The binder covered a sheet of β-strands and its adjoining loops on outer membrane lipoprotein A from Neisseria shayeganii. This surface was rich in glycine, with tyrosine, valine and threonine side chains among a few charged residues.

Target sequence: MDQVQYRGTMYYHYHDNQPQTADVLATYRGSDKTLAMKIDGSGDNGVRTWYLGGFGNTVRRGSSNLSVPVSDNGKVSGTLWLDNTGGRDARLKPDGHFDGGFYGTQGEVLTGKASNEGGEKWEGVIGATAAQAKP

Starting design, a 69-residue helical minibinder: MENFTPREKRSIKRLKRFVKALAKAKKGPFGGDPKEFIRSVVETLKRILKKSDSPLSKAALRIVEKAFQ

Predicted structure:
């Protein structure tokens, strides 16, 4: 079972606000060609963590719906599911969308655009690279 | 002159790695066409960074501009 971790940053801003950063950790699982991604913006705006997920009744952190398929051409998209409770409530709220993909000859770059047009509007760019095998 | 916090320094290092890899990107192992989307990502990233005059945003913008000049 092949898994590849990607680490990076989301550069984002709520409309009319200064840009901020969030930490990105994503895992590609080769056995079923899925991506799971966590975007942690906690600290600057209180507790705020997004998880990439698909359609359906995903309401809990840790659910299998918090991974999305990666297409044959390396594209990925999905809903960003928000935890703003610091984990005290396992239920997540939809709060955005990610559209991106894997690039480079070895898929070493994960990048794309994220945004939320409903509620509190924001936009951002995610840039991440495959993690080192050794620290 | 490093007046950045450890978190900010980590962000700068991650950005450098990302833009270096993205500037050299070709089709991935999954076969996507990178050119148009990469340009769109880079332009959006520059626009976001330009919204701030903070030292961190200015340093980040210089890094992105250097990688894609």
């Amino acid at each position: 079972m092949d898994q590849v971790q990607y680490r990076g940053t989301m550069y984002y801003h709520y409309h009319d606000n200064q840009p901020q950063t969030a930490d990105v950790l994503a895992t590609y699982r080769g056995s079923d060609k899925t991506l799971a991604m966590k975007i942690d913006g906690s600290g600057d705006n209180g507790v705020r963590t997004w998880y990439l997920g698909g359609f359906g009744n995903t309401v809990r952190r840790g659910s299998s719906n918090l991974s999305v398929p990666v297409s044959d051409n390396g594209k990925v998209s999905g809903t960003l599911w928000l935890d703003n409770t610091g984990g005290r409530d396992a239920r997540l709220k939809p709060d955005g969308h990610f559209d991106g993909g894997f690039y480079g000859t070895q898929g070493e770059v994960l990048t794309g655009k994220a945004s939320n047009e409903g509620g509190e509007k924001w936009e951002g760019v995610i840039g991440a690279t495959a993690a080192q095998a050794k620290p | 002159m490093e007046n950045f916090t450890p978190r900010e320094k980590r962000s700068i290092k991650r950005l450098k790695r990302f833009v270096k890899a993205l500037a050299k990107a070709k089709k991935g192992p999954f076969g996507g066409d990178p050119k148009e989307f990469i340009r769109s990502v880079v332009e959006t990233l520059k626009r976001i960074l330009k919204k701030s005059d903070s030292p961190l945003s200015k340093a980040a913008l210089r890094i992105v501009e250097k990688a894609f000049q």

All structures and binding outcomes here were computed rather than measured, with each outcome judged from a predicted interface. Every mutation was made in the binder.

## Step 1: F30L and G32N

The loop mutations F30L and G32N were modeled together and appeared to leave binding unaffected. L30 still touched target N73 but lost the backbone hydrogen bond to it and the contact with target G74. N32 formed its own hydrogen bond to the N73 backbone, possibly compensating. The starting design was retained.

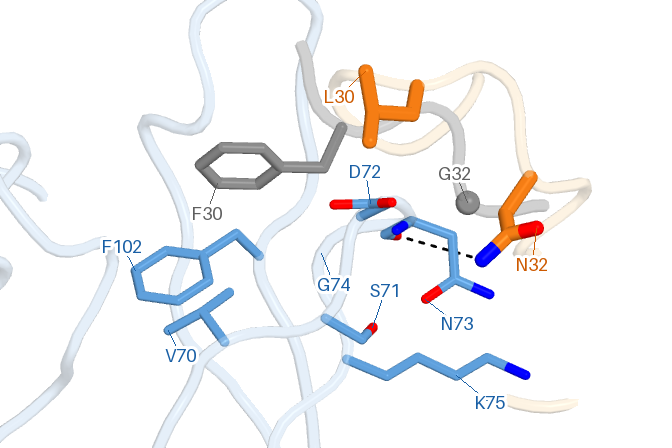
F30L and G32N near target N73, G74 and K75, with old side chains in gray, new ones in orange and target residues in blue. Each close-up shows one of several predicted models, with close polar atoms joined by dashes; the text counts only contacts that most of the models share.

## Step 2: L15F and I48V

Our model estimated that L15F with I48V diminished binding, and neither was kept. In helix 1, F15 lay against target Y11 as leucine had. In helix 2, the shorter V48 still met target Y11, Y12 and H13 but no longer reached G124. Either that lost packing or the added bulk at position 15 could have been responsible.

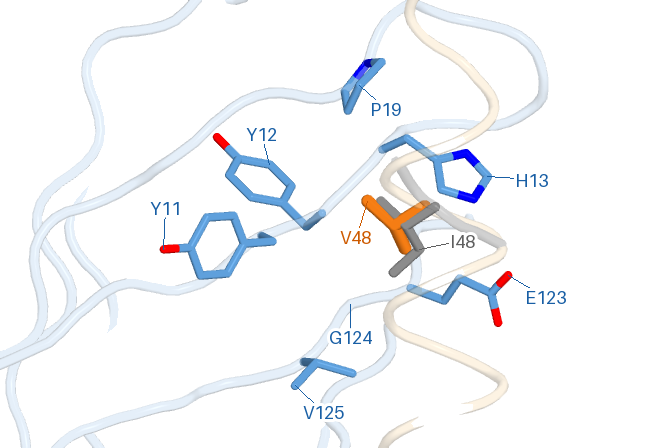
I48V with target Y11, Y12, H13 and G124.

## Step 3: R17I, S40M and S52M

The R17I, S40M and S52M variant looked like a worse binder in prediction than the best design so far and was dropped. I17 and M52 kept their respective target partners, T129 and P19. M40 replaced a hydrogen bond to target K113 with simple packing, plausibly a poor trade beside a charged amine. Binder L45 and K51 also lost contact with target V125 and H13, respectively.

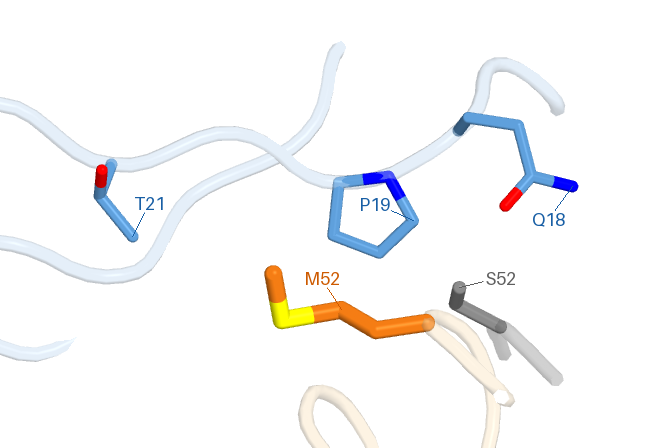
S52M with target Q18, P19 and T21.

## Step 4: R7N, K26Q and K27I

When modeled, R7N, K26Q and K27I appeared to make no difference to binding and were not adopted. These helix 1 positions had at most grazed the target, and none of the replacements made steady contact. Their positive charges therefore seemed dispensable in this design.

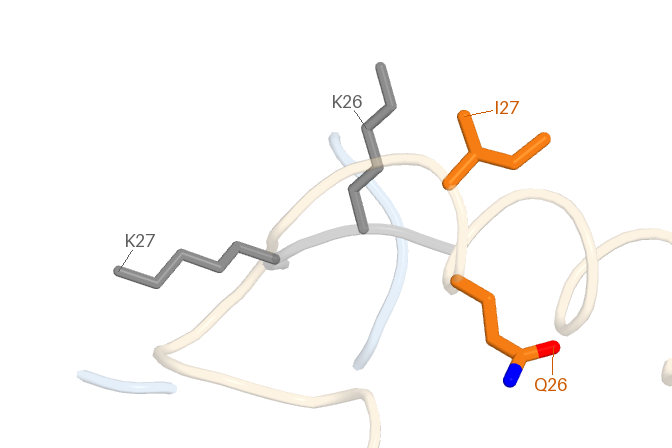
K27I and K26Q, with the old binder laid onto the new pose and no target residue close enough to draw.

## Step 5: R17V and K26E

By our model's estimate, R17V with K26E did not change binding, so the starting design stood. Valine rested on target T129 as arginine had, suggesting that this contact needed no charge. Binder position 26 stayed off the interface after its charge was reversed.

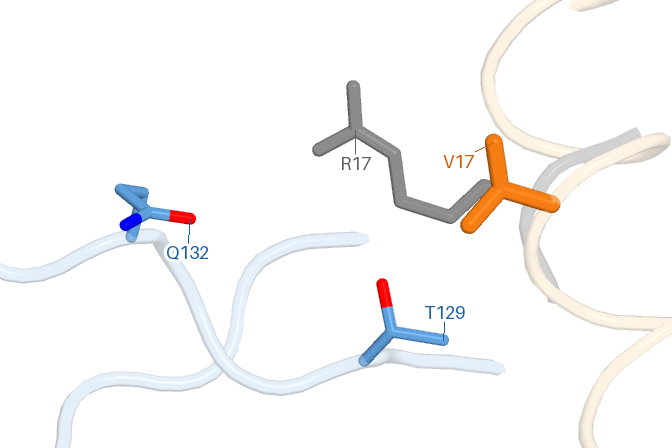
R17V with target T129 and Q132.

## Step 6: P29S and S52M

The P29S and S52M variant was predicted to bind neither better nor worse than the best design so far and was set aside. Binder residue 29 moved from target G107 to Y103, while M52 kept target P19 and added a backbone hydrogen bond to Q18. The tolerance of S52M here, and of valine at position 17, pointed to S40M as the likeliest liability in step 3.

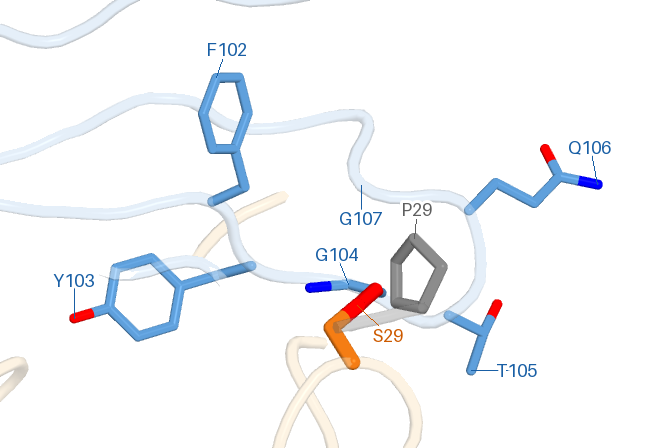
P29S with target Y103 and G107.

## Step 7: L15M and D53G

Modeled as a pair, L15M and D53G appeared to impair binding and were discarded. M15 remained against target Y11, and G53 only brushed target Q18. The contacts did not explain the decline, although both mutations could have added flexibility.

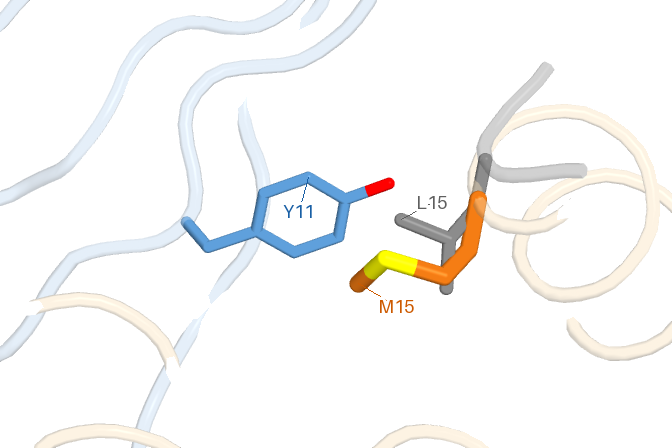
L15M with target Y11.

## Step 8: I48W

Our model estimated that I48W alone weakened binding, and isoleucine stayed. Tryptophan reached target P19, Q20 and T21 and hydrogen-bonded to the Y12 backbone, but gave up H13 and G124. Nearby, binder L45 came off target V125. The large ring probably fitted poorly in the space that isoleucine had filled, despite its new contacts.

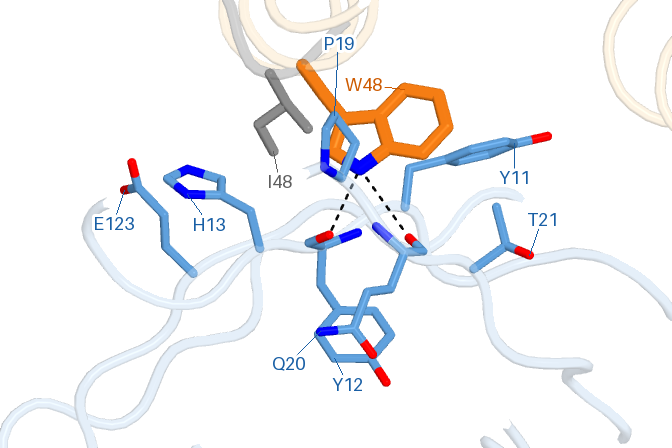
I48W with target Y11, Y12, H13, P19, Q20 and T21.

## Step 9: R7H and L15K

The R7H and L15K variant looked like a far worse binder in prediction than the best design so far and was rejected. Binder H7 made no lasting contact. K15 packed against target Y11 and gained a hydrogen bond to it, but the cost of partly burying a charge in place of leucine probably outweighed that bond.

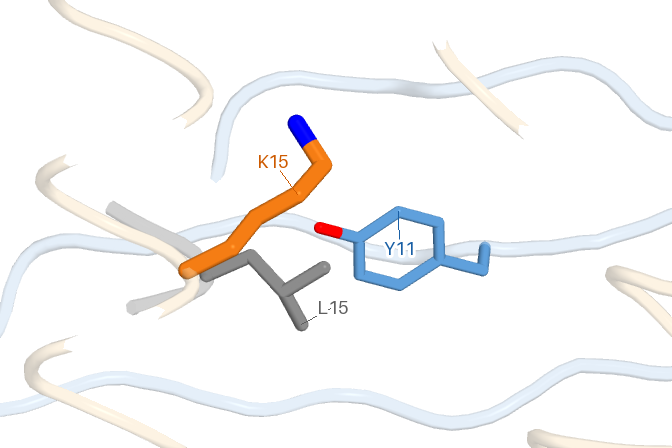
L15K with target Y11.

## Step 10: F30Q and F37M

F30Q and F37M were modeled together and appeared to enhance binding, so both were carried forward. Q30 kept only its packing with target N73. M37 held target Y103 but released G100, T111 and G112. Meanwhile, binder L22 gained target Y103 and V109, and binder K27 gained target T105. Removing the two rings may have let helix 1 settle closer, although neither mutation was tested alone.

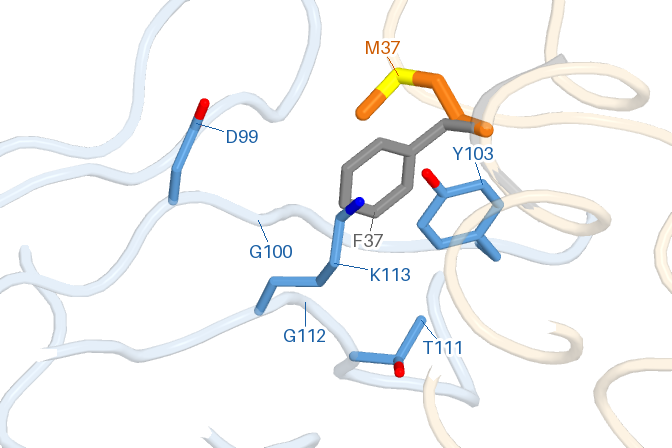
F37M with target G100, Y103, T111 and G112.

## Step 11: G28V

Our model estimated that G28V did not alter binding relative to the new best design, and it was not kept. Valine gave the binder loop a contact with target T105, where glycine had only skimmed the surface. However, binder L22 left target Y103 and V109, and binder K27 lost a backbone hydrogen bond to target G104, so gains and losses may have canceled.

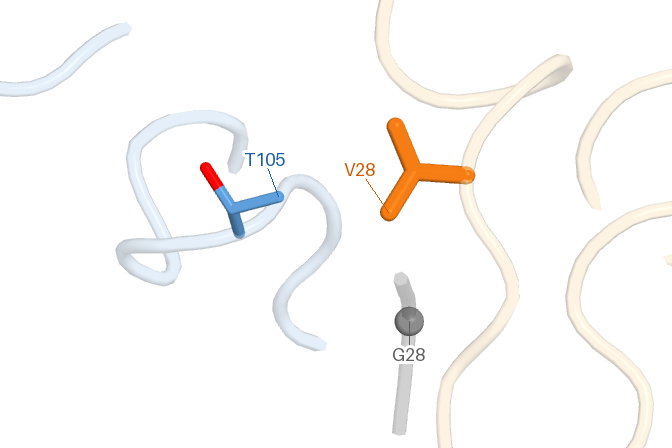
G28V with target T105, the old binder laid onto the new pose.

## Step 12: R7N, L22W and K27Q

The R7N, L22W and K27Q variant was predicted to bind far worse than the best design so far and was dropped. N7 stayed clear of the target, while Q27 kept the backbone bond to target G104 but lost T105. W22 added target T111 to leucine's partners, Y103 and V109. Since R7N had been tolerated earlier, an oversized residue at position 22 was a plausible cause, with K27Q possibly contributing.

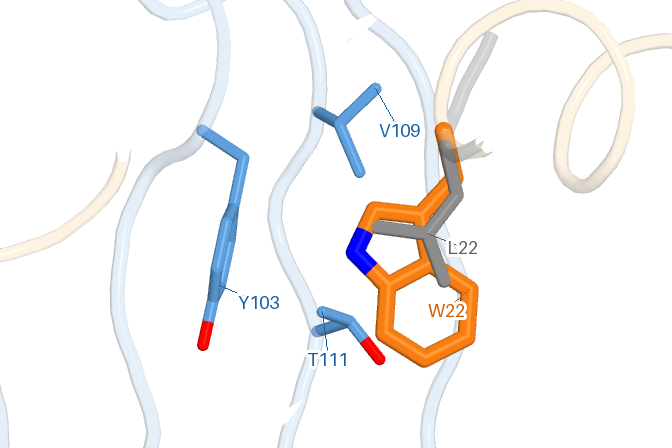
L22W with target Y103, V109 and T111.

## Step 13: L15V, K24R and G28S

Modeled together, L15V, K24R and G28S appeared to strengthen binding, and all were carried forward. V15 kept its packing with target Y11 and added a backbone hydrogen bond to it. R24 formed a salt bridge with target E108, where lysine had made no steady contact, and S28 settled against target Y103 and G104.

The pose also shifted: binder F18 moved from target V109 and T111 to T9, Y11 and V125, and binder R17 left target T129. The compact valine and longer-reaching arginine may have favored this placement, but their separate effects were not resolved.

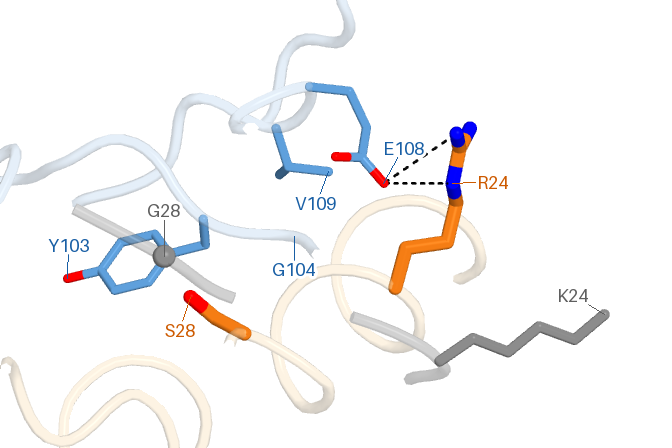
G28S and K24R with target Y103, G104 and E108, the old binder laid onto the new pose.

## Step 14: A25Y, K51E and S52Q

Our model estimated that A25Y, K51E and S52Q sharply diminished binding, and none was kept. Binder A25 had fitted against target Y103 and V109, whereas the much larger tyrosine exchanged V109 for G104. E51 lost target H13 and the salt bridge to target D16, which a negative charge would tend to repel. Q52 lost the hydrogen bond to target Q18. Any of these could have contributed.

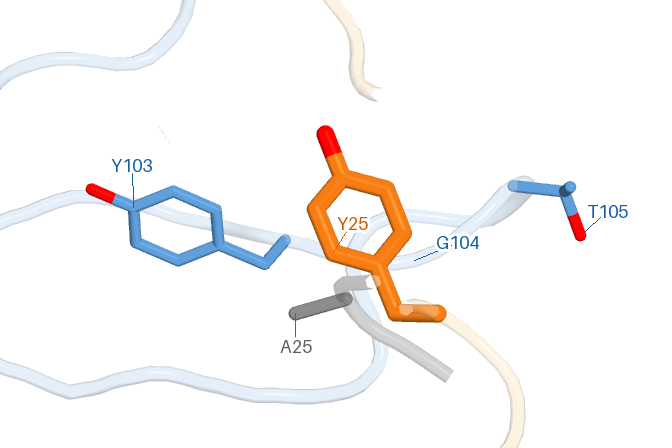
A25Y with target Y103, G104 and T105, the old binder laid onto the new pose.

## Step 15: G32P

The G32P variant looked like a better binder in prediction than the best design so far and was adopted. Glycine had made no steady contact, but proline packed against target G74, K75, G101 and Y103, with a backbone hydrogen bond to Y103. Its compact ring probably suited the flat surface left by the target's glycines, and it may also have stiffened the binder loop.

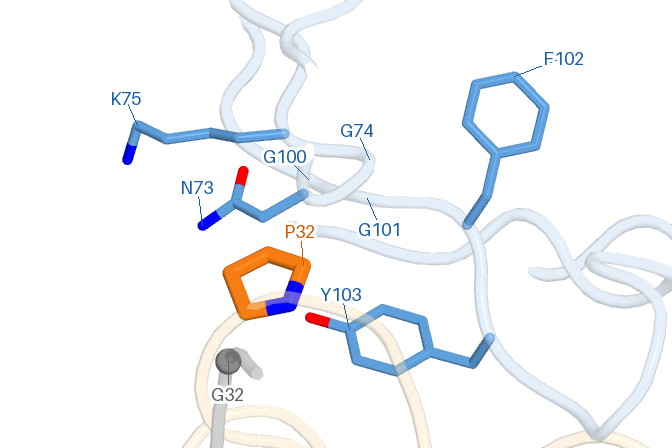
G32P with target G74, K75, G101 and Y103.

## Step 16: L49W

L49W was modeled alone and appeared to leave binding unchanged, so leucine was retained. Tryptophan lay against target Y11 and P19, whereas leucine had only grazed P19. Binder R14 and F18 both lost target T9, however, which may have offset the added packing.

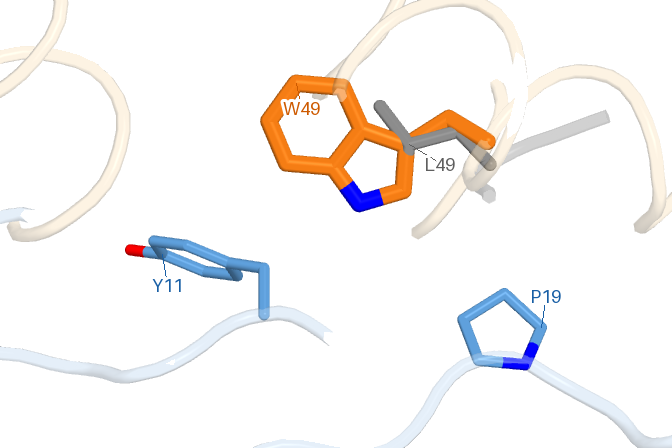
L49W with target Y11 and P19.

## Step 17: P29G, I38V and R39Q

Our model estimated that P29G, I38V and R39Q did not change binding, and they were not adopted. G29 lost proline's contact with target T105, V38 lost a marginal one with target T111, and position 39 remained off the interface. Binder Q30 lost its hydrogen bonds to the target backbone, but it and S28 gained packing with target G104, suggesting an adaptable loop.

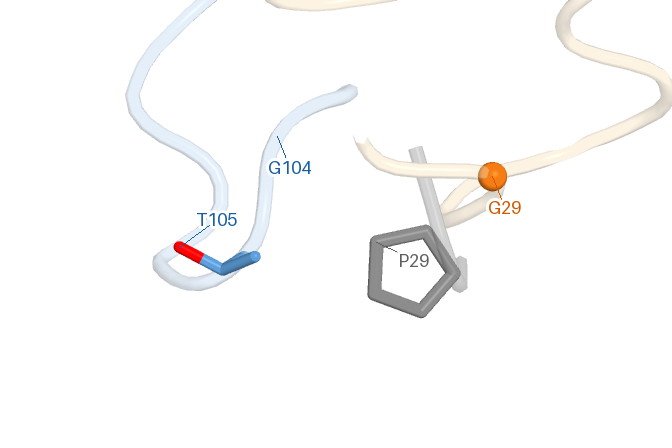
P29G with target G104 and T105.

## Step 18: T44A and K51L

The T44A and K51L variant was predicted to bind about as well as the best design so far and did not replace it. A44 lost the hydrogen bond to target K113 and most of threonine's packing, while L51 lay against target H13 and D16 instead of H13 and P19. Either the lost contacts mattered little or the leucine made up for them.

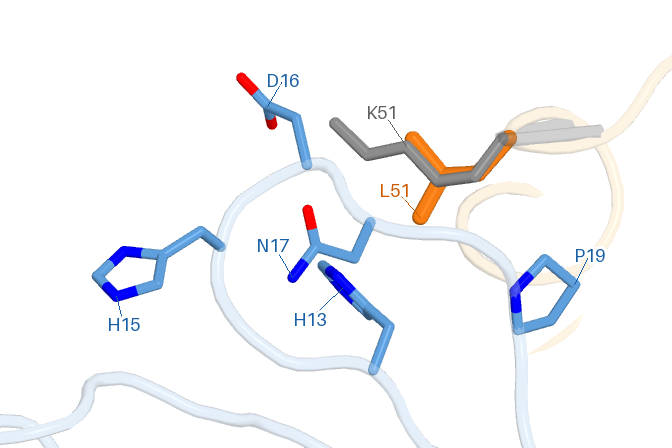
K51L with target H13, D16 and P19.

## The resulting design and the target's preferences

The best design overall came from step 15 and carried L15V, K24R, G28S, F30Q, G32P and F37M. It was predicted to bind far better than the starting design, and its interface was modeled with confidence.

Final sequence: MENFTPREKRSIKRVKRFVKALARAKKSPQGPDPKEMIRSVVETLKRILKKSDSPLSKAALRIVEKAFQ

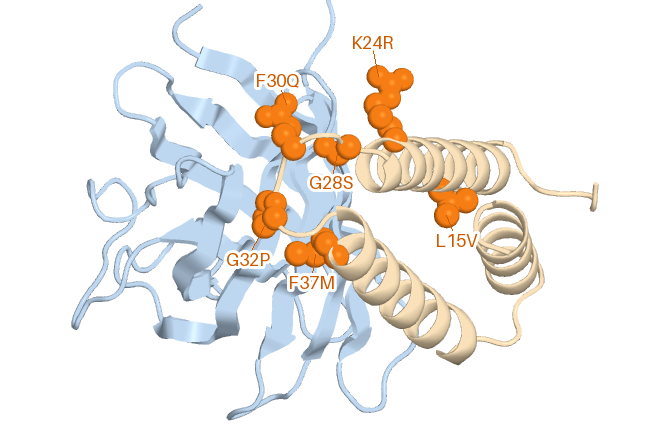
The whole final complex, with the target in pale blue, the binder in pale orange and side chains that differ from the start as orange spheres.

The predictions favored a closely fitted hydrophobic face across the target's sheet. Binder V15, F18, V41 and L45 covered the patch around target Y11 and V125, with binder I48 beside target Y12, H13 and G124. Around target Y103, the favored binder residues were small or pliable: A25, S28, P32, P34 and M37. Of the gains, only that from proline at position 32 could be assigned to a single mutation.

At the edges, the favored design offered complementary polar groups. Binder R14, R24 and R47 formed salt bridges with target D23, E108 and E123, respectively. Hydrogen bonds joined binder Q30 to the backbone of target G104 and T105, binder S40 to target K113, and binder S52 to target Q18.

The predictions disfavored tryptophan at binder position 48. With less certainty, because the mutations came in groups, they also disfavored lysine, methionine or phenylalanine at 15, large aromatics at 22 and 25, methionine at 40, valine at 48 and a negative charge at 51. On this glycine-rich surface, a close fit generally served predicted binding better than added bulk.